The target is the FimD/PapC C-terminal domain-containing protein from Acinetobacter baumannii.

Target sequence: MPTKNAVVKVKFDVVNGQNILASLKTADQQPLTLGAVIYNADKKNIGLVGLDGSAYITGAKPQETLVAKWGDDASEQCHFTLPALQPVNNGYAEAELNCVQ

Starting binder sequence: GIKFDLDTKRRILTITGDQYTIKLPLEPDGKSSLKELAFSKIARFIGNNMPPEDRLYSLNFDDGSIVDFRVSVKKDKDNTVEVTVRQLN

Here is the predicted structure of the unmutated complex.
């Protein structure tokens, strides 16, 4: 059966706040350090990096730049930006993110 | 640059940007082809992330074939968008 050209139309509410299960990696593709703390633009703690660079980030704004810190030195942090993502069935989105020093 | 890759065996759409990779499972809904399910997820991603203007994209299949499509985003009332994905080839 020949394939017809598809047309898909969807209507939805845009994301205005999001919970993200993130896998954070540095530029060399290594998982971010266990225990790094994630801060939003208001410098509030909104997540903590666990095993294998994983972090559950709560209440992030779409397109917001976040900072992960694992020490007091300027070299002991990185930043990343979240795209706006539709949540899955359990109310969060998943992403692999590059954290840039 | 946003890249869209479809793994037809695993039924996974991968969306790749400069600093992110997102993998989305495409669950059967009993009425849509796998390609149409991918287009629906693409529409939702673009509508949440891009301004309301027409853009051209490609969906890269695991067999090496490429489907080109146009995405049109229209703002509606409140925080609602209507997104149309139209296959071109």
């Amino acid at each position: 059966m020949p394939t017809k050209n598809a047309v898909v139309k969807v209507k939805f509410d845009v994301v205005n706040g999001q919970n993200i299960l993130a896998s954070l990696k540095t530029a060399d593709q290594q998982p971010l350090t266990l225990g790094a703390v994630i801060y939003n633009a208001d410098k509030k703690n909104i997540g903590l990096v666990g095993l294998d660079g994983s972090a559950y980030i709560t209440g992030a704004k779409p397109q917001e730049t976040l900072v992960a810190k694992w020490g007091d030195d300027a070299s002991e942090q990185c930043h990343f930006t979240l795209p706006a993502l539709q949540p899955v069935n359990n109310g969060y989105a998943e992403a692999e993110l590059n954290c840039v020093q | 640059g946003i890249k869209f890759d479809l793994d037809t065996k695993r039924r996974i759409l991968t969306i790749t940007g400069d600093q992110y990779t997102i993998k989305l499972p495409l669950e059967p809904d009993g009425k849509s082809s796998l390609k149409e399910l991918a287009f629906s997820k693409i529409a939702r991603f673009i509508g949440n992330n891009m301004p309301p203007e027409d853009r051209l994209y490609s969906l890269n299949f695991d067999d090496g074939s490429i489907v080109d499509f146009r995405v049109s985003v229209k703002k509606d009332k409140d925080n609602t968008v209507e997104v149309t994905v139209r296959q071109l080839n």

All structures here are predicted, and every verdict on binding is computed from them rather than measured.

## Round 1: Val83Ala

Problem: What does Val83Ala, in the binder's sixth strand, do to predicted affinity?

Solution: Predicted affinity is far lower, so the starting design remains the baseline. Val83 makes a backbone hydrogen bond with target Val10 and rests against target Phe12. The variant cannot be placed reliably on the target, so lost hydrophobic packing is only a possible cause.

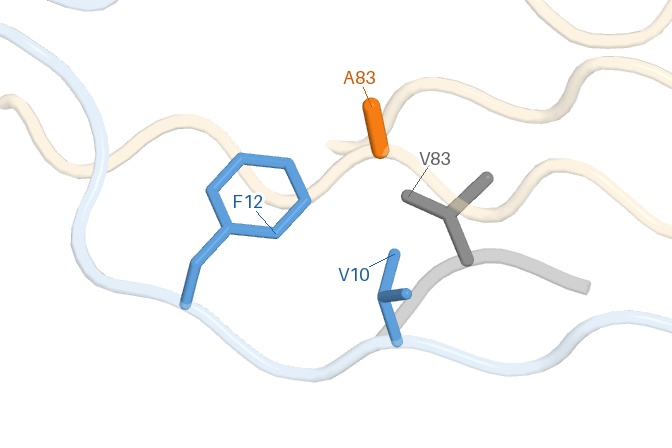
Val83Ala overlaid on the earlier pose, with the old side chain gray, the new one orange, and target Val10 and Phe12 blue. In every panel, a dashed line is a polar contact in that particular model; the text goes by what most predictions agree on, which may be fewer bonds.

## Round 2: Glu82Leu

Problem: Glu82Leu removes a charge from the same strand. How does it fare?

Solution: The swap is predicted to be tolerated, with about the same affinity, and is not kept. Glu82 lies against target Lys9, whereas leucine only grazes target Val10 and Lys11. Binder Lys41 gains a backbone hydrogen bond to target Gln86, while binder Arg86 approaches the like-charged target Lys9. These changes may offset each other.

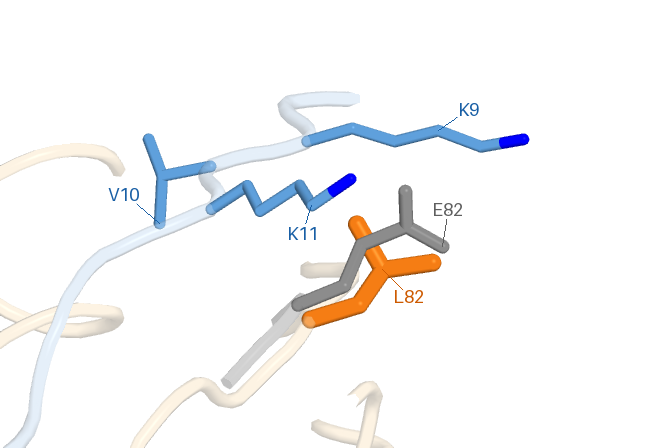
Glu82Leu beside target Lys9, Val10 and Lys11.

## Round 3: Val81Ile

Problem: What follows when Val81Ile adds one carbon to a side chain in the sixth strand?

Solution: Predicted affinity is lower, and valine stays. Both residues pair with the backbone of target Phe12 and touch target Phe12 and Val14, so the contacts do not explain the loss.

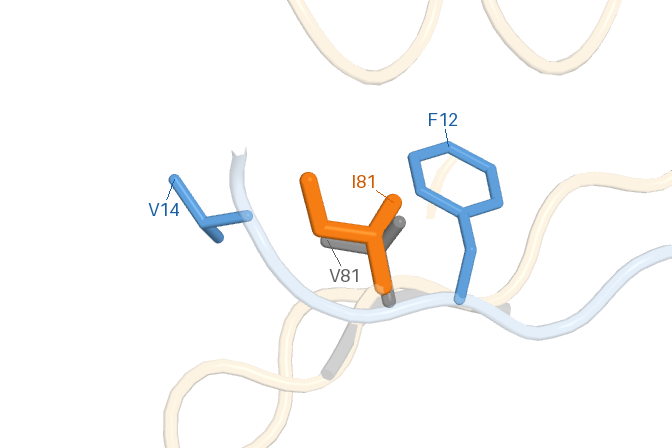
Val81Ile with target Phe12 and Val14.

## Round 4: Ile22Gln

Problem: Ile22Gln puts a polar amide in the binder's third strand. What is the effect?

Solution: Predicted affinity is far higher, making this the new baseline. Isoleucine packs against target Leu85 and Ala95. Glutamine keeps the Leu85 contact, touches target Gln86, and hydrogen-bonds to the target backbone at Gln86 and Glu94. Satisfying these backbone groups, which a hydrocarbon side chain cannot do, probably explains the gain. Binder Leu24 also meets target Gln86, and binder Gln19 bonds to the backbone of target Thr81.

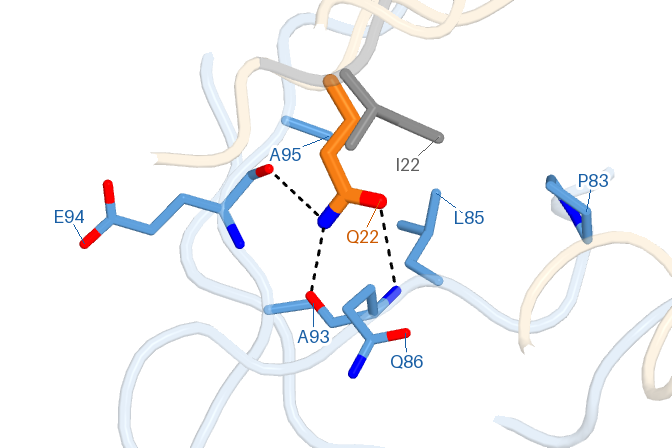
Ile22Gln among target Leu85, Gln86, Glu94 and Ala95.

## Round 5: Gln22Ser and Arg44Tyr

Problem: How does Gln22Ser perform together with Arg44Tyr, in the binder's first helix?

Solution: The pair is predicted to be very damaging and is dropped. Ser22 keeps the bond to target Glu94 but loses target Leu85 and Gln86, and binder Leu24 also leaves Gln86. Tyr44 retains arginine's contact with target Phe12 and adds Gln86. Serine may be too short to bridge the site, but the two effects cannot be separated.

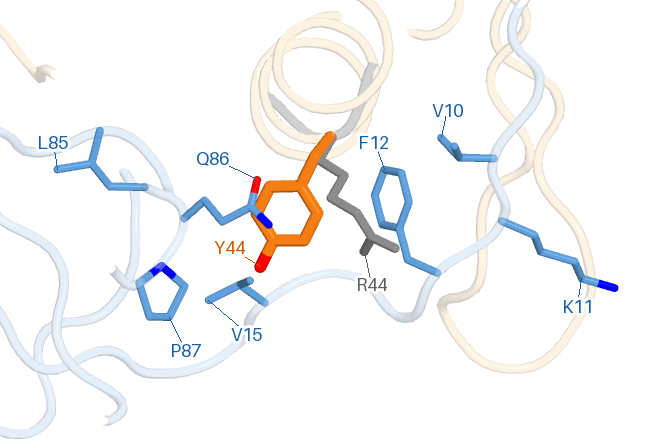
Arg44Tyr with nearby target residues, including Phe12 and Gln86.

## Round 6: Asp76Asn

Problem: Does neutralizing a charge in the binder's fifth strand with Asp76Asn matter?

Solution: Predicted affinity is essentially unchanged, and the baseline stands. Aspartate forms a salt bridge with target Lys11, which asparagine merely brushes. That ion pair seems to add little, as is common when water competes for the charges.

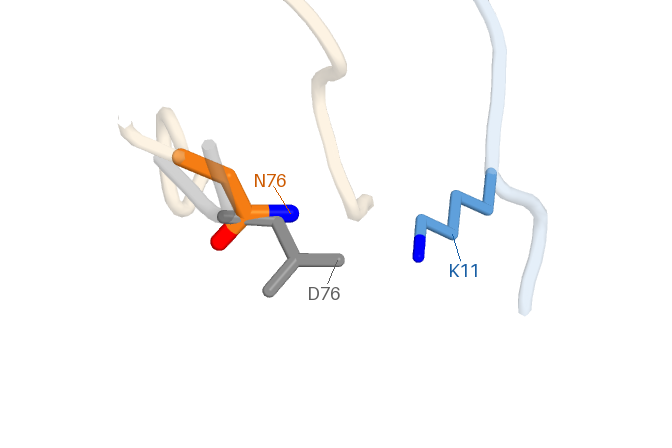
Asp76Asn next to target Lys11.

## Round 7: Gln19Asn and Gln22Ile

Problem: Gln19Asn shortens a binder loop residue while Gln22Ile restores the original isoleucine. What results?

Solution: Predicted affinity is far lower, and both glutamines stay. In the baseline, Gln19 touches target Phe80 and bonds to the target backbone at Thr81 and Asn98, while Gln22 bridges target Gln86 and Glu94. The variant has no dependable bound arrangement. Undoing round 4 presumably hurts, but this design differs from the start only by Gln19Asn, suggesting that the shorter amide also unsettles the interface.

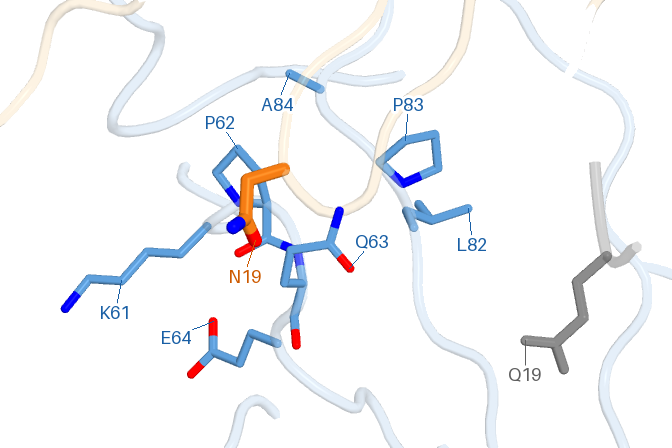
Gln19Asn overlaid on the earlier pose, near target Gln63, Leu82 and Pro83.

## Round 8: Asn49His

Problem: What happens when Asn49His replaces an amide with a ring in the binder's first helix?

Solution: The swap is predicted to be severely damaging and is discarded. Asn49 sits against target Pro83 and Ala84 and bonds to the Ala84 backbone. Histidine may not reproduce that geometry, though its complex is too uncertain to tell.

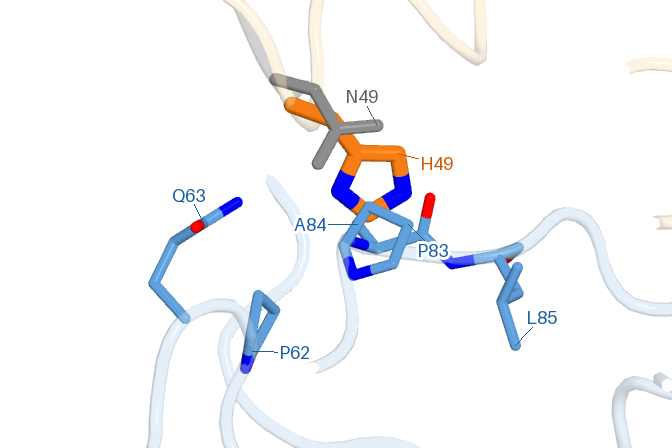
Asn49His overlaid on the earlier pose, near target Gln63, Pro83 and Ala84.

## Round 9: Phe45Leu

Problem: How does the same helix respond to Phe45Leu?

Solution: Predicted affinity is much lower, so Phe45 remains. Its ring lies on target Pro83, and no convincing placement emerges with leucine. Aromatic rings stack well on proline, which may be why hydrophobicity alone falls short.

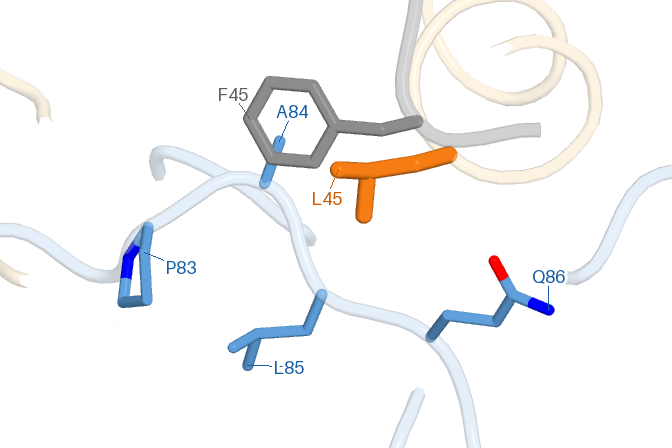
Phe45Leu with target Pro83, Ala84, Leu85 and Gln86.

## Round 10: Phe39Ser

Problem: Phe39Ser puts a small polar residue earlier in that helix. What is the outcome?

Solution: This is predicted to be highly damaging, and the baseline is retained. Phe39 covers target Ala6 and Val8, a nonpolar patch that serine probably cannot shield. The variant's binding position is unresolved.

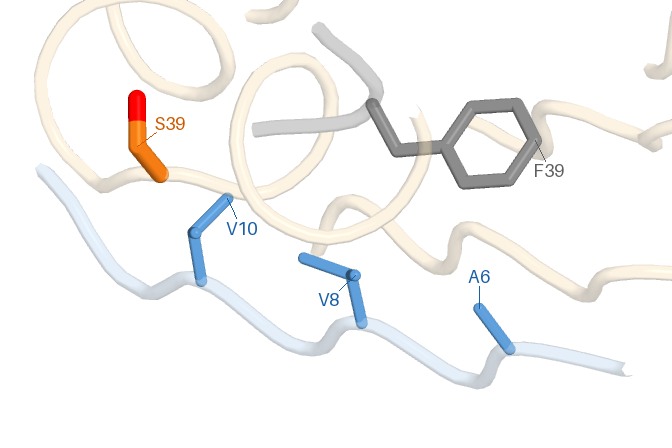
Phe39Ser overlaid on the earlier pose, near target Ala6, Val8 and Val10.

## Round 11: Asn48Leu

Problem: What does Asn48Leu, a nonpolar replacement of similar size in the helix, do?

Solution: It gives far lower predicted affinity and is set aside. Asn48 touches target Val15 and Ala84 and bonds to the Val15 backbone. Leucine meets target Phe12 and Ala84 but cannot make that bond, a likely cause of the drop. Elsewhere, binder Ala43 gains target Val10, while binder Asp76 loses its salt bridge and binder Val81 leaves target Val14.

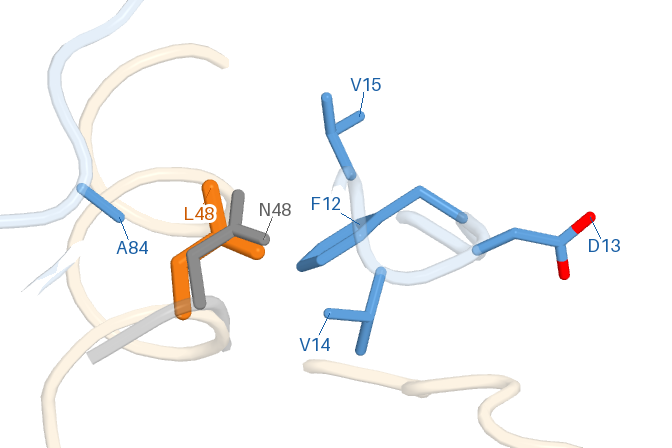
Asn48Leu among target Phe12, Val15 and Ala84.

## Round 12: Arg44Trp and Val83Ala

Problem: Arg44Trp in the helix arrives with Val83Ala in the sixth strand. How does the pair fare?

Solution: The pair is predicted to be advantageous, and both swaps enter the baseline. Arg44 touches only target Phe12, whereas tryptophan's broad ring spans target Phe12, Val15, Ala84, Leu85, Gln86 and Pro87. Ala83 keeps the backbone bond to target Val10 but gives up Phe12. Nearby packing shifts too, with binder Ala43 reaching target Val10 and binder Asn48 trading target Val15 for Phe12.

Val83Ala alone is predicted to be very damaging in round 1, so tryptophan plausibly compensates around Phe12. However, that earlier design also lacks Gln22, and Arg44Trp is never tried alone, so the credit cannot be assigned.

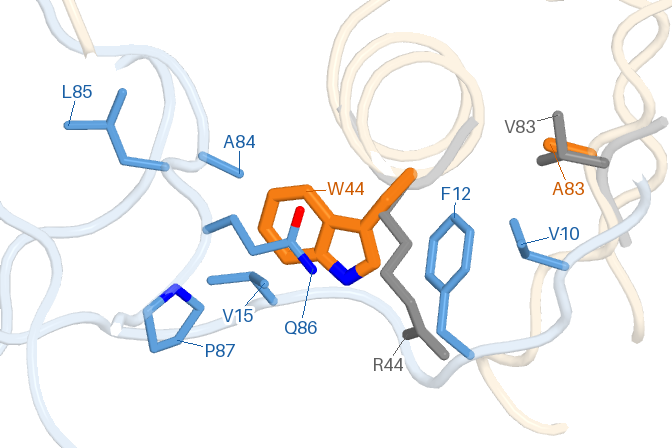
Arg44Trp and Val83Ala with target Val10, Phe12, Val15 and Ala84 through Pro87.

## Round 13: Asn79Phe

Problem: What comes of Asn79Phe, in the binder's sixth strand?

Solution: Predicted affinity is far lower, and Asn79 stays. Both residues pair with the backbone of target Val14, but only asparagine also packs against it. Binder Gln19 loses contact with target Phe80 and hydrogen bonds to target His79 and Asn98, suggesting that the bulky ring shifts how the binder sits.

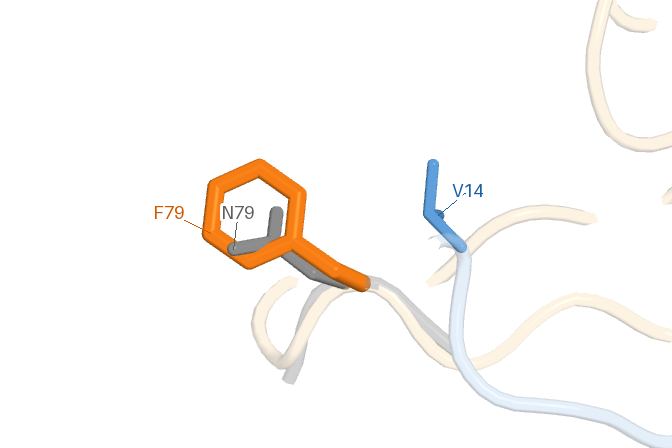
Asn79Phe beside target Val14, with the old binder overlaid on the new pose.

## Round 14: Val81Phe

Problem: Val81Phe places an aromatic ring two residues along. What is the effect?

Solution: The swap is predicted to be damaging and is not adopted. Phenylalanine keeps valine's backbone bond and packing with target Phe12 and adds target Val14, but binder Arg86 loses target Val7. Together with round 3, this suggests that side chains larger than valine fit less well here.

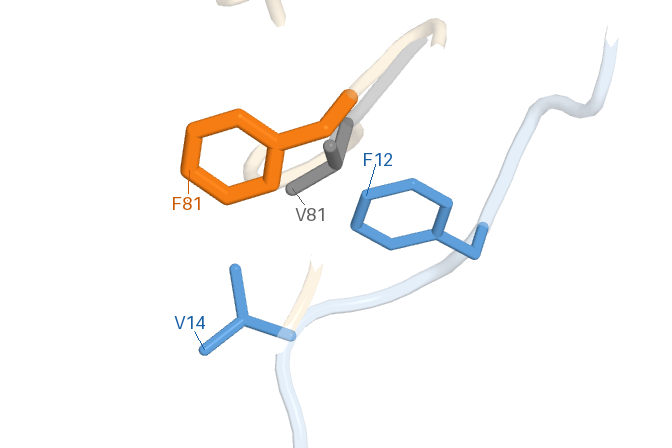
Val81Phe with target Phe12 and Val14.

## Round 15: Gly47Ile

Problem: What happens when Gly47Ile adds a side chain to the binder's first helix?

Solution: Predicted affinity is much lower, so glycine is kept. Gly47 scarcely reaches target Phe12, while isoleucine presses on target Val10 and Phe12. Binder Glu36, Ala43 and Asn48 lose target Val8, Val10 and Phe12, respectively, as though the added bulk props the helix away.

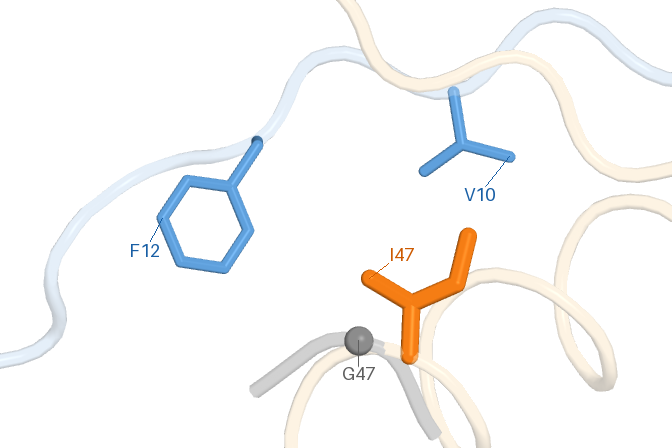
Gly47Ile facing target Val10 and Phe12.

## Round 16: Gln87Asp

Problem: How does Gln87Asp, near the binder's C terminus in the sixth strand, perform?

Solution: It is predicted to be strongly damaging, leaving the baseline unchanged. Gln87 lies along target Asn5 and Ala6 and bonds to the target backbone at Lys4 and Ala6. Aspartate only skims Lys4, and binder Arg86 loses target Val7. A shorter side chain that cannot donate hydrogen bonds probably lets this end of the strand loosen.

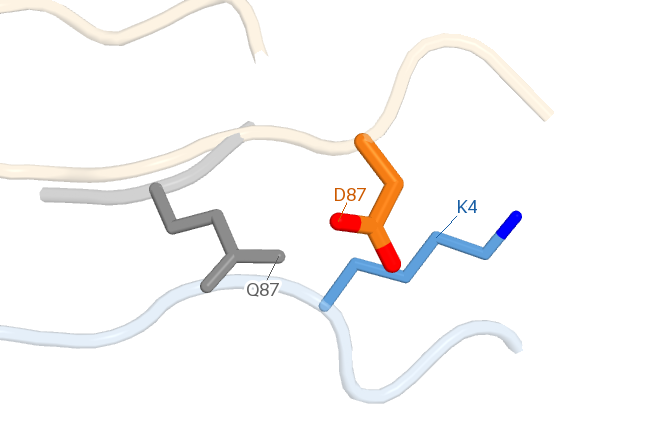
Gln87Asp near target Lys4, with the old binder overlaid on the new pose.

## The final design

The best design comes from round 12. It carries Ile22Gln, Arg44Trp and Val83Ala, and its predicted affinity is far higher than that of the start.

Final binder sequence: GIKFDLDTKRRILTITGDQYTQKLPLEPDGKSSLKELAFSKIAWFIGNNMPPEDRLYSLNFDDGSIVDFRVSVKKDKDNTVEATVRQLN

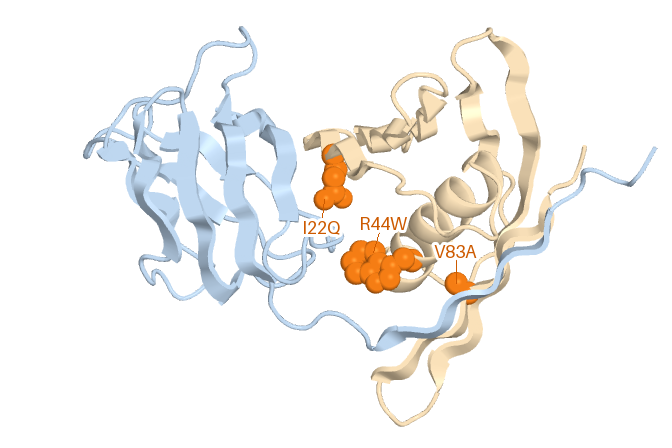
The final complex, with the target pale blue, the binder pale orange, and side chains that differ from the start as orange spheres.

## What this target wants

The predictions favor a binder strand that pairs, through positions 79, 81, 83, 85 and 87, with the target backbone from Val14 to Ala6. They prefer modest side chains at Asn79 and Val81 and a long amide at Gln87. Other binder amides, at Gln19, Gln22, Asn48 and Asn49, also bond to target backbone groups, with Gln22 giving the clearest predicted gain.

On the binder's helix, the predictions favor aromatic rings: Phe39 over target Ala6 and Val8, Phe45 on target Pro83, and Trp44, in combination with Ala83, between target Phe12 and the Ala84 to Pro87 loop. The charges of binder Asp76 and Glu82 each appear dispensable. The predictions argue against adding bulk at binder positions 47, 79 or 81, replacing those phenylalanines or backbone-binding amides, and shrinking Val83 on its own.